# How a Minibinder Covers a Rhodanese Domain

## The covered surface

The target is the rhodanese domain-containing protein from Lachnoclostridium sp. An14, shown here as a single chain.

Target sequence: MITGDLLDRWLDQGVPLLLADLRSREEYESGHLRGAVNVPFEELFGAAGEWRDGAELSDGLRELSGALRSLPPGAPLVFYCGRGAKSMRACGRLCRLGWPVADLAGGLLYYRGKYL

The binder is a minibinder of 67 residues, built mostly from helices.

Starting binder sequence: QESFEEIKKEMESDDFYKKWKKDKDRILEELGEEEGFTEEDLRYMFFRFWEMGYNNVDAFIDFILDR

Folding the sequences together gives this model.
């Protein structure tokens, strides 16, 4: 997991990364981190989070995998949500699969940086 | 960024293992079938919650339920 200060430093320095907002489309459209794409948690893992390791990749996971491949090697996939629970869960599932994932600690609720 | 093997080793530390063993039955009872959580999901999330300096199970449950 990363702090808002570290995320701001990465964004200030132009570090190649993929920033993914796991909130609903309505929440994303009402305000989101600059440069974030919206991939709601249920599009990655199902409405009840039922996706399991070893299953066929969801459409959302395929989209993120493709976007990540278009970035330089080692570019992180950074998840965030409202309070950090969904992003933490997403990171736990994907780091096991070797994905270069990080999550924003505390989500947007605790983010005090300049990209919101 | 930490590799999963580094994270796994930290979750097996004596201090965290004792905390997880103490609290896991309640965590699984409250959350285990809600929103498709697996024990592995909750262990990882509880570890991250604990690593941030929090040790209150009620606060963890509220955090997970996004309330």

The binder covers a surface of mixed character. Three target arginines, Arg89, Arg93 and Arg96, give its helical part a strong positive charge. Beside them lie less polar residues: Ala85, Met88, Cys95 and the target's own Met1. Loops complete the site, with Ala48 and Arg52 on one side and Pro76 and Pro100 on another, next to Val101.

The starting binder met the charge with acids on its helix 3, where Glu40 paired with Arg96 and Asp41 with Arg89 and Arg93. Its Tyr44, Met45 and Phe63 lay over the less polar ground around Met88. Everything below, structures and changes in binding alike, was computed, not measured, and whether any of these designs truly binds is unknown.

## The first residue, helix 1 and the arginine face

Trial 1 made the edit Gln1Met. Gln1, in the loop that opens the binder, only brushed the target's Pro76, Pro100 and Val101. The affinity conferred by Gln1Met was predicted to exceed that of the starting design, so the edit was kept. Met1 now lay firmly against the same three residues, although Phe63 lost its contact with Gly84 and Arg67 its backbone hydrogen bond to Arg83. A likely reason is that a nonpolar side chain suits prolines and a valine better than an amide does.

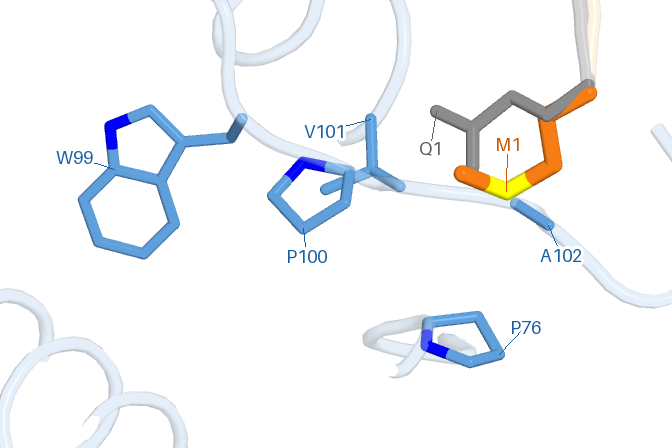
Close-up of Gln1Met, with the old side chain in gray, the new one in orange and the target's Pro76, Trp99, Pro100, Val101 and Ala102 in blue. Throughout, dashed lines are the polar contacts of just the one model drawn; only those that persist from model to model count as bonds in the text.

Trial 2 combined Phe37Trp + Asp41Gln + Ile64Gln. Phe37, in the loop before helix 3, lay on the target's Arg89; Asp41 formed salt bridges with Arg89 and Arg93; Ile64, on helix 4, just touched Ala85. Under these edits, the predicted affinity moved far downward, and the working design stayed as it was. The model could not place this variant reliably, so its new contacts cannot be described. Glutamine carries no charge and cannot replace the salt bridges of Asp41, which may have contributed, but the three edits were not separated.

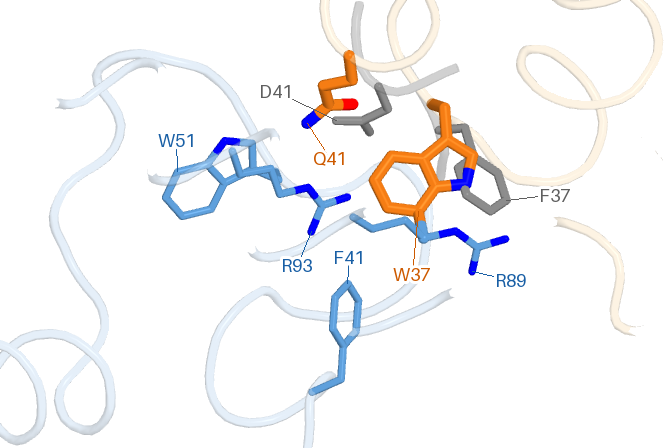
Close-up of Phe37Trp and Asp41Gln near the target's Phe41, Trp51, Arg89 and Arg93.

Trial 3 made the edit Phe4Trp. Phe4, on helix 1, rested on the target's Cys95 and Arg96. Predicted binding to the target after Phe4Trp was improved, tentatively, and the edit joined the working design. Trp4 stayed on the same two residues, and Phe63 regained Gly84. The larger aromatic surface of tryptophan probably covers this spot more fully.

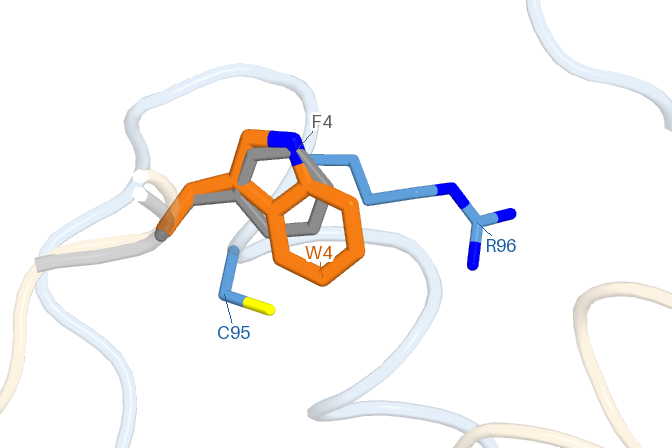
Close-up of Phe4Trp beside the target's Cys95 and Arg96.

Trial 4 combined Asp14Pro + Phe37Trp + Ile64Ala. Asp14, on helix 2, had no steady contact with the target, and neither did Ile64 by this stage; Phe37 still lay on Arg89. Bearing the three substitutions, the binder was predicted to bind the target more strongly, and all three were kept. Trp37 held its place on Arg89, and Ala64 came just within reach of Ala85. Around them, Gly36 gained a backbone hydrogen bond to Arg93 and Asp41 a salt bridge with Arg96, while Glu35 lost its backbone bond to Arg89, Tyr44 its contact with Cys91, and Asp66 its salt bridge with Arg83. The added pairing of opposite charges at Asp41 may have helped, but no single edit can be credited.

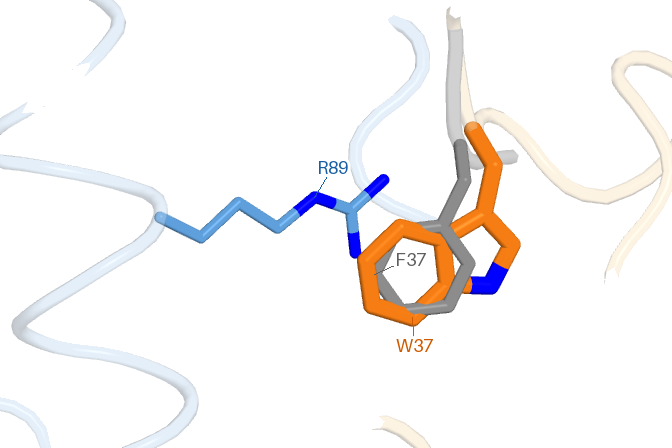
Close-up of Phe37Trp over the target's Arg89.

## Helix 3 over the methionines

Trial 5 combined Glu35Tyr + Arg48Tyr + Met52Phe. Glu35, in the loop before helix 3, grazed the target's Ala48 and Arg89. Farther along, on helix 3, the binder's Arg48 covered the target's Met1 and Met88, and Met52 also lay on Met1. The entry Glu35Tyr + Arg48Tyr + Met52Phe had a predicted effect strongly unfavorable for binding, and none of it was kept. Yet Tyr48 and Phe52 touched the same methionines as before, Tyr35 made a backbone hydrogen bond to Arg89, and Tyr44 regained Cys91. The contacts do not explain the result.

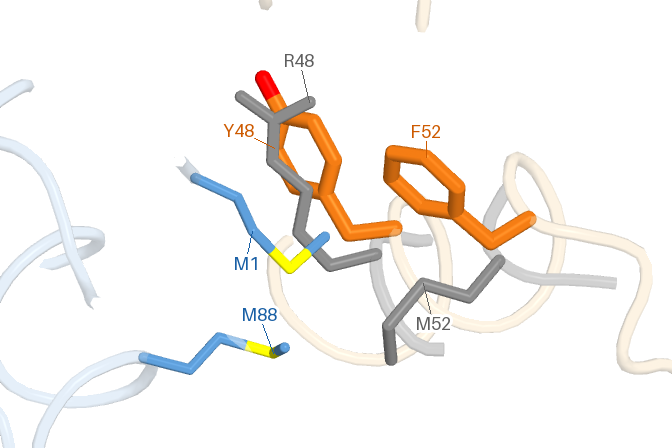
Close-up of Arg48Tyr and Met52Phe near the target's Met1 and Met88.

Trial 6 made the edit Phe47Leu. Phe47 is on helix 3 but had no steady contact with the target. The affinity conferred by Phe47Leu was predicted to equal that of the working design, which was left unchanged. Leu47 made no steady contact either, which fits a position that plays little direct part in the interface.

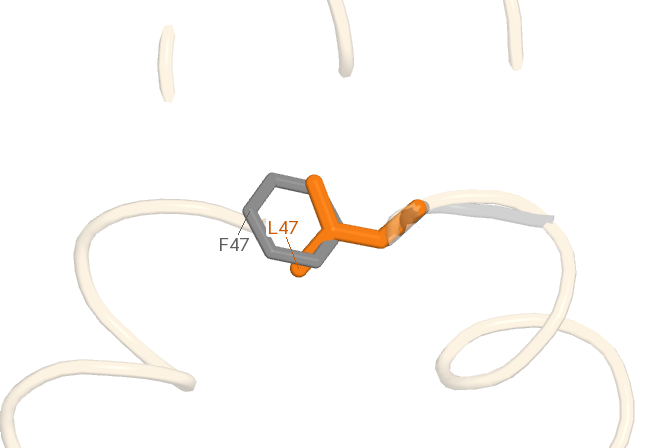
Close-up of Phe47Leu, with no target residue close enough to be drawn.

## Helix 1 again, and the loops around it

Trial 7 combined Trp4Asp + Thr38Gln + Ala64Val. Trp4 covered Cys95 and Arg96, Thr38 lay against the target's Arg52 from the loop before helix 3, and Ala64 grazed Ala85. Under these edits, the predicted affinity moved far downward, and the working design stood. No trustworthy placement came out of the model, so the new contacts are unknown. The loss of the large aromatic at position 4 is a plausible cause, though not one that this trial isolates.

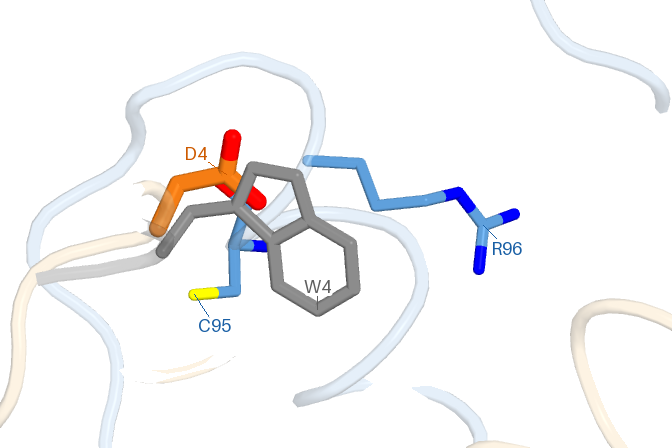
Close-up of Trp4Asp near the target's Cys95 and Arg96.

Trial 8 combined Met1Gln + Trp4Tyr + Asp41Glu. The binder's Met1 lay on Pro76, Pro100 and Val101, Trp4 on Cys95 and Arg96, and Asp41 formed salt bridges with Arg89, Arg93 and Arg96. Predicted binding to the target after this trio was greatly reduced, and the edits were dropped. Gln1 only skimmed Gly74, Tyr4 kept both of its neighbors, and Glu41 kept Arg89 and Arg93 but lost the salt bridge with Arg96. Thr38 also came away from Arg52, while Asp66 settled on Ala85. The polar Gln1 probably suits its nonpolar surroundings poorly, but the share of each edit is unknown.

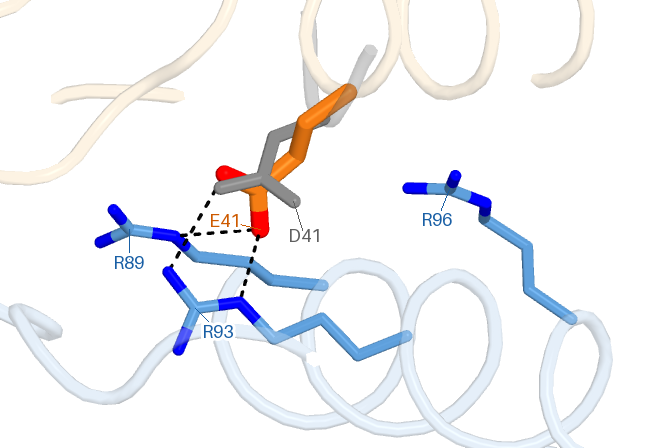
Close-up of Asp41Glu among the target's Arg89, Arg93 and Arg96.

Trial 9 combined Glu33Lys + Glu34Tyr + Phe49Tyr. Glu33, at the end of helix 2, grazed the target's Arg52; Glu34, in the loop that follows, and Phe49, on helix 3, had no steady contact. Bearing these substitutions, the binder was predicted to bind the target more strongly, and the trio entered the working design. Lys33 and Tyr34 made no steady contact, Tyr49 just reached Met88, and the unedited Glu35 now lay on Ala48. These changes are too small to account for the gain with any confidence.

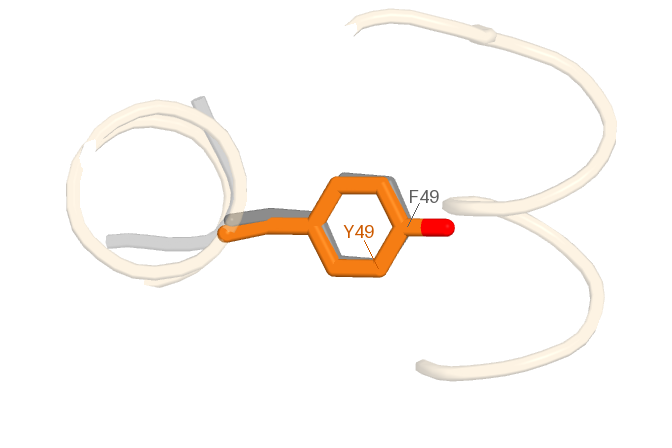
Close-up of Phe49Tyr, with no target residue close enough to be drawn.

## Helices 3 and 4 beside Ala85

Trial 10 combined Ile7Leu + Arg48His + Phe63Tyr. Ile7, on helix 1, brushed Cys95; the binder's Arg48 covered the target's Met1 and Met88; Phe63, on helix 4, lay on Gly84, Ala85 and Met88. The entry Ile7Leu + Arg48His + Phe63Tyr had a predicted effect strongly unfavorable for binding, and the working design was retained. Leu7 and His48 kept their neighbors, and the binder's Met1 added Ala102. Tyr63 kept Ala85 and Met88 and formed a hydrogen bond to the backbone of Arg83, but no longer lay on Gly84. Elsewhere, Asp41 lost its salt bridge with Arg89 and its packing against Arg93, and Asp66 lost its salt bridge with Lys86. The weakened charge pairing may explain part of the drop.

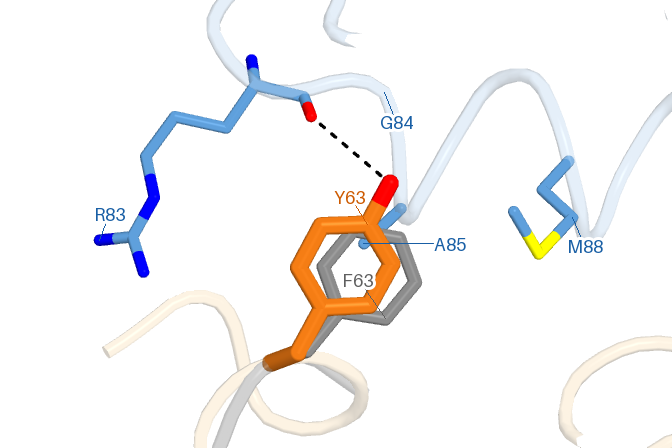
Close-up of Phe63Tyr near the target's Arg83, Gly84, Ala85 and Met88.

Trial 11 made the edit Glu39Lys. Glu39, at the start of helix 3, had no steady contact with the target. The affinity conferred by Glu39Lys was predicted to equal that of the working design, and the edit was not carried forward. Lys39 also stayed clear of the target, so even a reversal of charge had little to act on there.

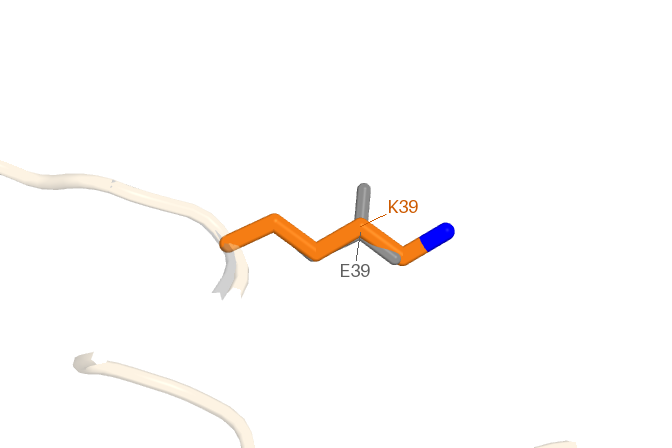
Close-up of Glu39Lys, with no target residue close enough to be drawn.

Trial 12 combined Tyr44Gln + Phe63Tyr + Arg67Tyr. Tyr44, on helix 3, lay on Met88 and Gly92; Phe63 covered Gly84, Ala85 and Met88; Arg67, the last residue, grazed Arg83. Under these edits, the predicted affinity moved far downward, and nothing was kept. The variant's position on the target was too uncertain for its contacts to be read. Exchanging the aromatic Tyr44 for a polar amide beside Met88 may have hurt, but the trial does not separate it from the other two edits.

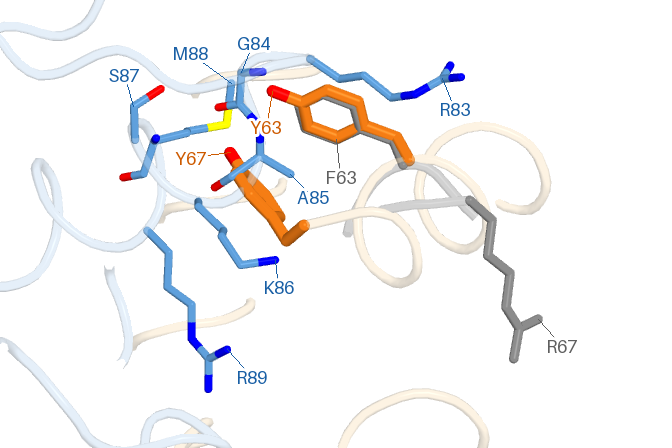
Close-up of Phe63Tyr and Arg67Tyr, with the variant laid onto the earlier design's pose, near the target's Arg83, Gly84, Ala85, Lys86, Ser87, Met88 and Arg89.

## Arg48, the tail and the Ala48 loop

Trial 13 made the edit Arg48Asn. The binder's Arg48 covered the target's Met1 and Met88. Predicted binding to the target after Arg48Asn was reduced, plainly though tentatively, and Arg48 was kept. Asn48 still lay on Met88 but no longer on Met1, and Asp41 lost its salt bridge with Arg89. The shorter side chain probably covers too little of this surface.

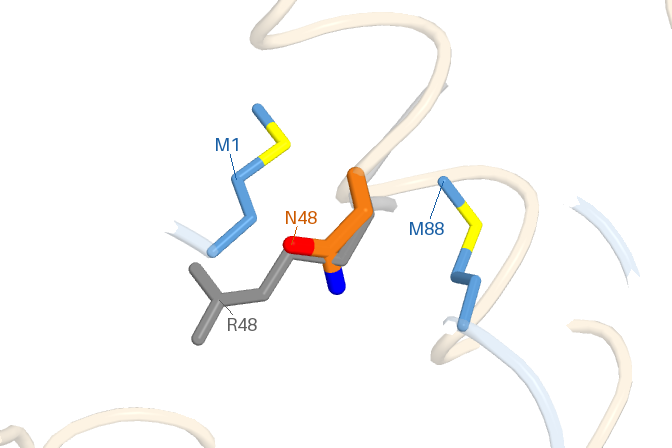
Close-up of Arg48Asn near the target's Met1 and Met88.

Trial 14 combined Arg48Gln + Ala64Gly + Asp66Gln. Arg48 covered the same two methionines, Ala64 grazed Ala85, and Asp66, in the tail, formed a salt bridge with Lys86. Bearing these substitutions, the binder was predicted to bind the target far less strongly, and the working design was unchanged. Gln48 kept Met88 but lost Met1, and Gly64 made no steady contact. Gln66 exchanged the salt bridge for a hydrogen bond and packing at Arg83, while the binder's Met1 gained Ala102 and Tyr44 gained Cys91. An uncharged Gln66 cannot pair with Lys86 as an acid does, which may be one part of the loss.

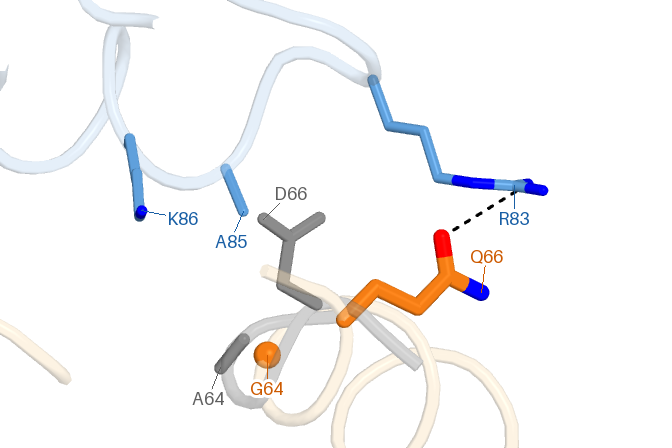
Close-up of Ala64Gly and Asp66Gln near the target's Arg83, Ala85 and Lys86.

Trial 15 made the edit Glu35Pro. Glu35 lay against the target's Ala48. The entry Glu35Pro had a predicted effect neutral for binding, and Glu35 remained. Pro35 rested on Ala48 just as Glu35 had, which suggests that the acid's charge matters little here.

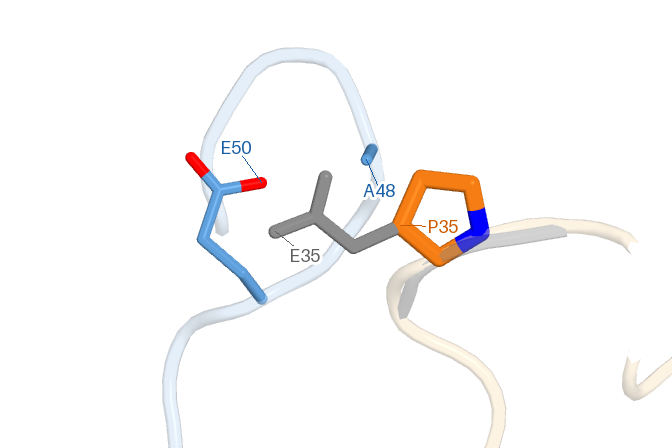
Close-up of Glu35Pro near the target's Ala48 and Glu50.

Trial 16 combined Trp4Asp + Ile7Leu + Thr38Ala. Trp4 lay on Cys95 and Arg96, Ile7 grazed Cys95, and Thr38 lay on Arg52. The affinity conferred by this trio was predicted to trail that of the working design by a wide margin, and the edits were discarded. Asp4 barely met Cys95 and Arg96, Leu7 and Ala38 had no steady contact, and Asp41 lost its salt bridge with Arg89 and its packing on Arg93. Asp4 formed no salt bridge with Arg96 in the model, so its charge seems not to have made up for the lost aromatic surface.

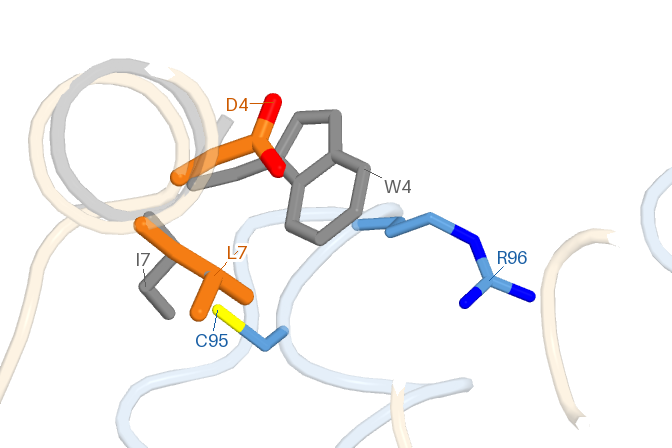
Close-up of Trp4Asp and Ile7Leu near the target's Cys95 and Arg96.

## The final complex

The best design overall was the one reached in trial 9. It carries Gln1Met, Phe4Trp, Asp14Pro, Glu33Lys, Glu34Tyr, Phe37Trp, Phe49Tyr and Ile64Ala, and its predicted binding is far stronger than that of the starting design.

Final binder sequence: MESWEEIKKEMESPDFYKKWKKDKDRILEELGKYEGWTEEDLRYMFFRYWEMGYNNVDAFIDFALDR

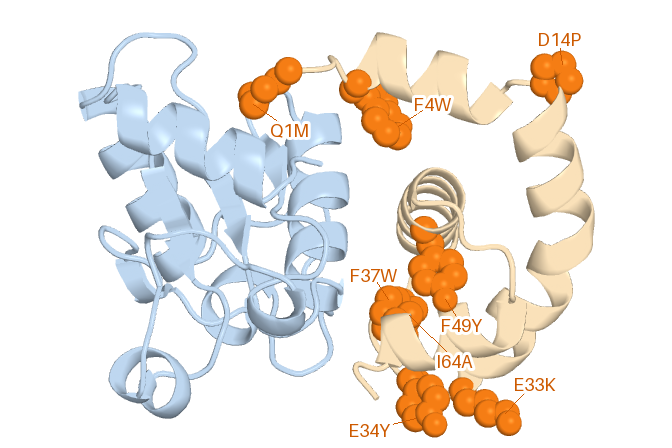
The whole final complex, with the target in pale blue, the binder in pale orange and the side chains that differ from the start as orange spheres.

## What this target wants from a binder

The predictions favor a nonpolar residue at position 1, where methionine covers Pro76, Pro100 and Val101, and a large aromatic at position 4, over Cys95 and Arg96. Tryptophan was preferred to phenylalanine there. Tyrosine and aspartate at position 4 appeared only in groups that fared badly, so their own cost is unproven.

Against the target's arginines, the predictions favor acids on helix 3. Asp41 serves all three, and Glu40, never edited, pairs with Arg96. Replacements at position 41, even by glutamate, came only within losing groups. Trp37 fits over Arg89, but it appeared in one group that lost and one that gained.

Arg48 is best left alone: asparagine by itself weakened predicted binding, and no group that replaced Arg48 did well. Tyr44, Phe63, Thr38 and Asp66 also merit caution, since every group that changed them lost ground, though none was tested singly. Positions 39 and 47, away from the target, and position 35, where proline kept the contact with Ala48, tolerated single edits and offer more freedom. Above all, the predictions advise against polar side chains on the nonpolar patches and against giving up the acids that face the arginines.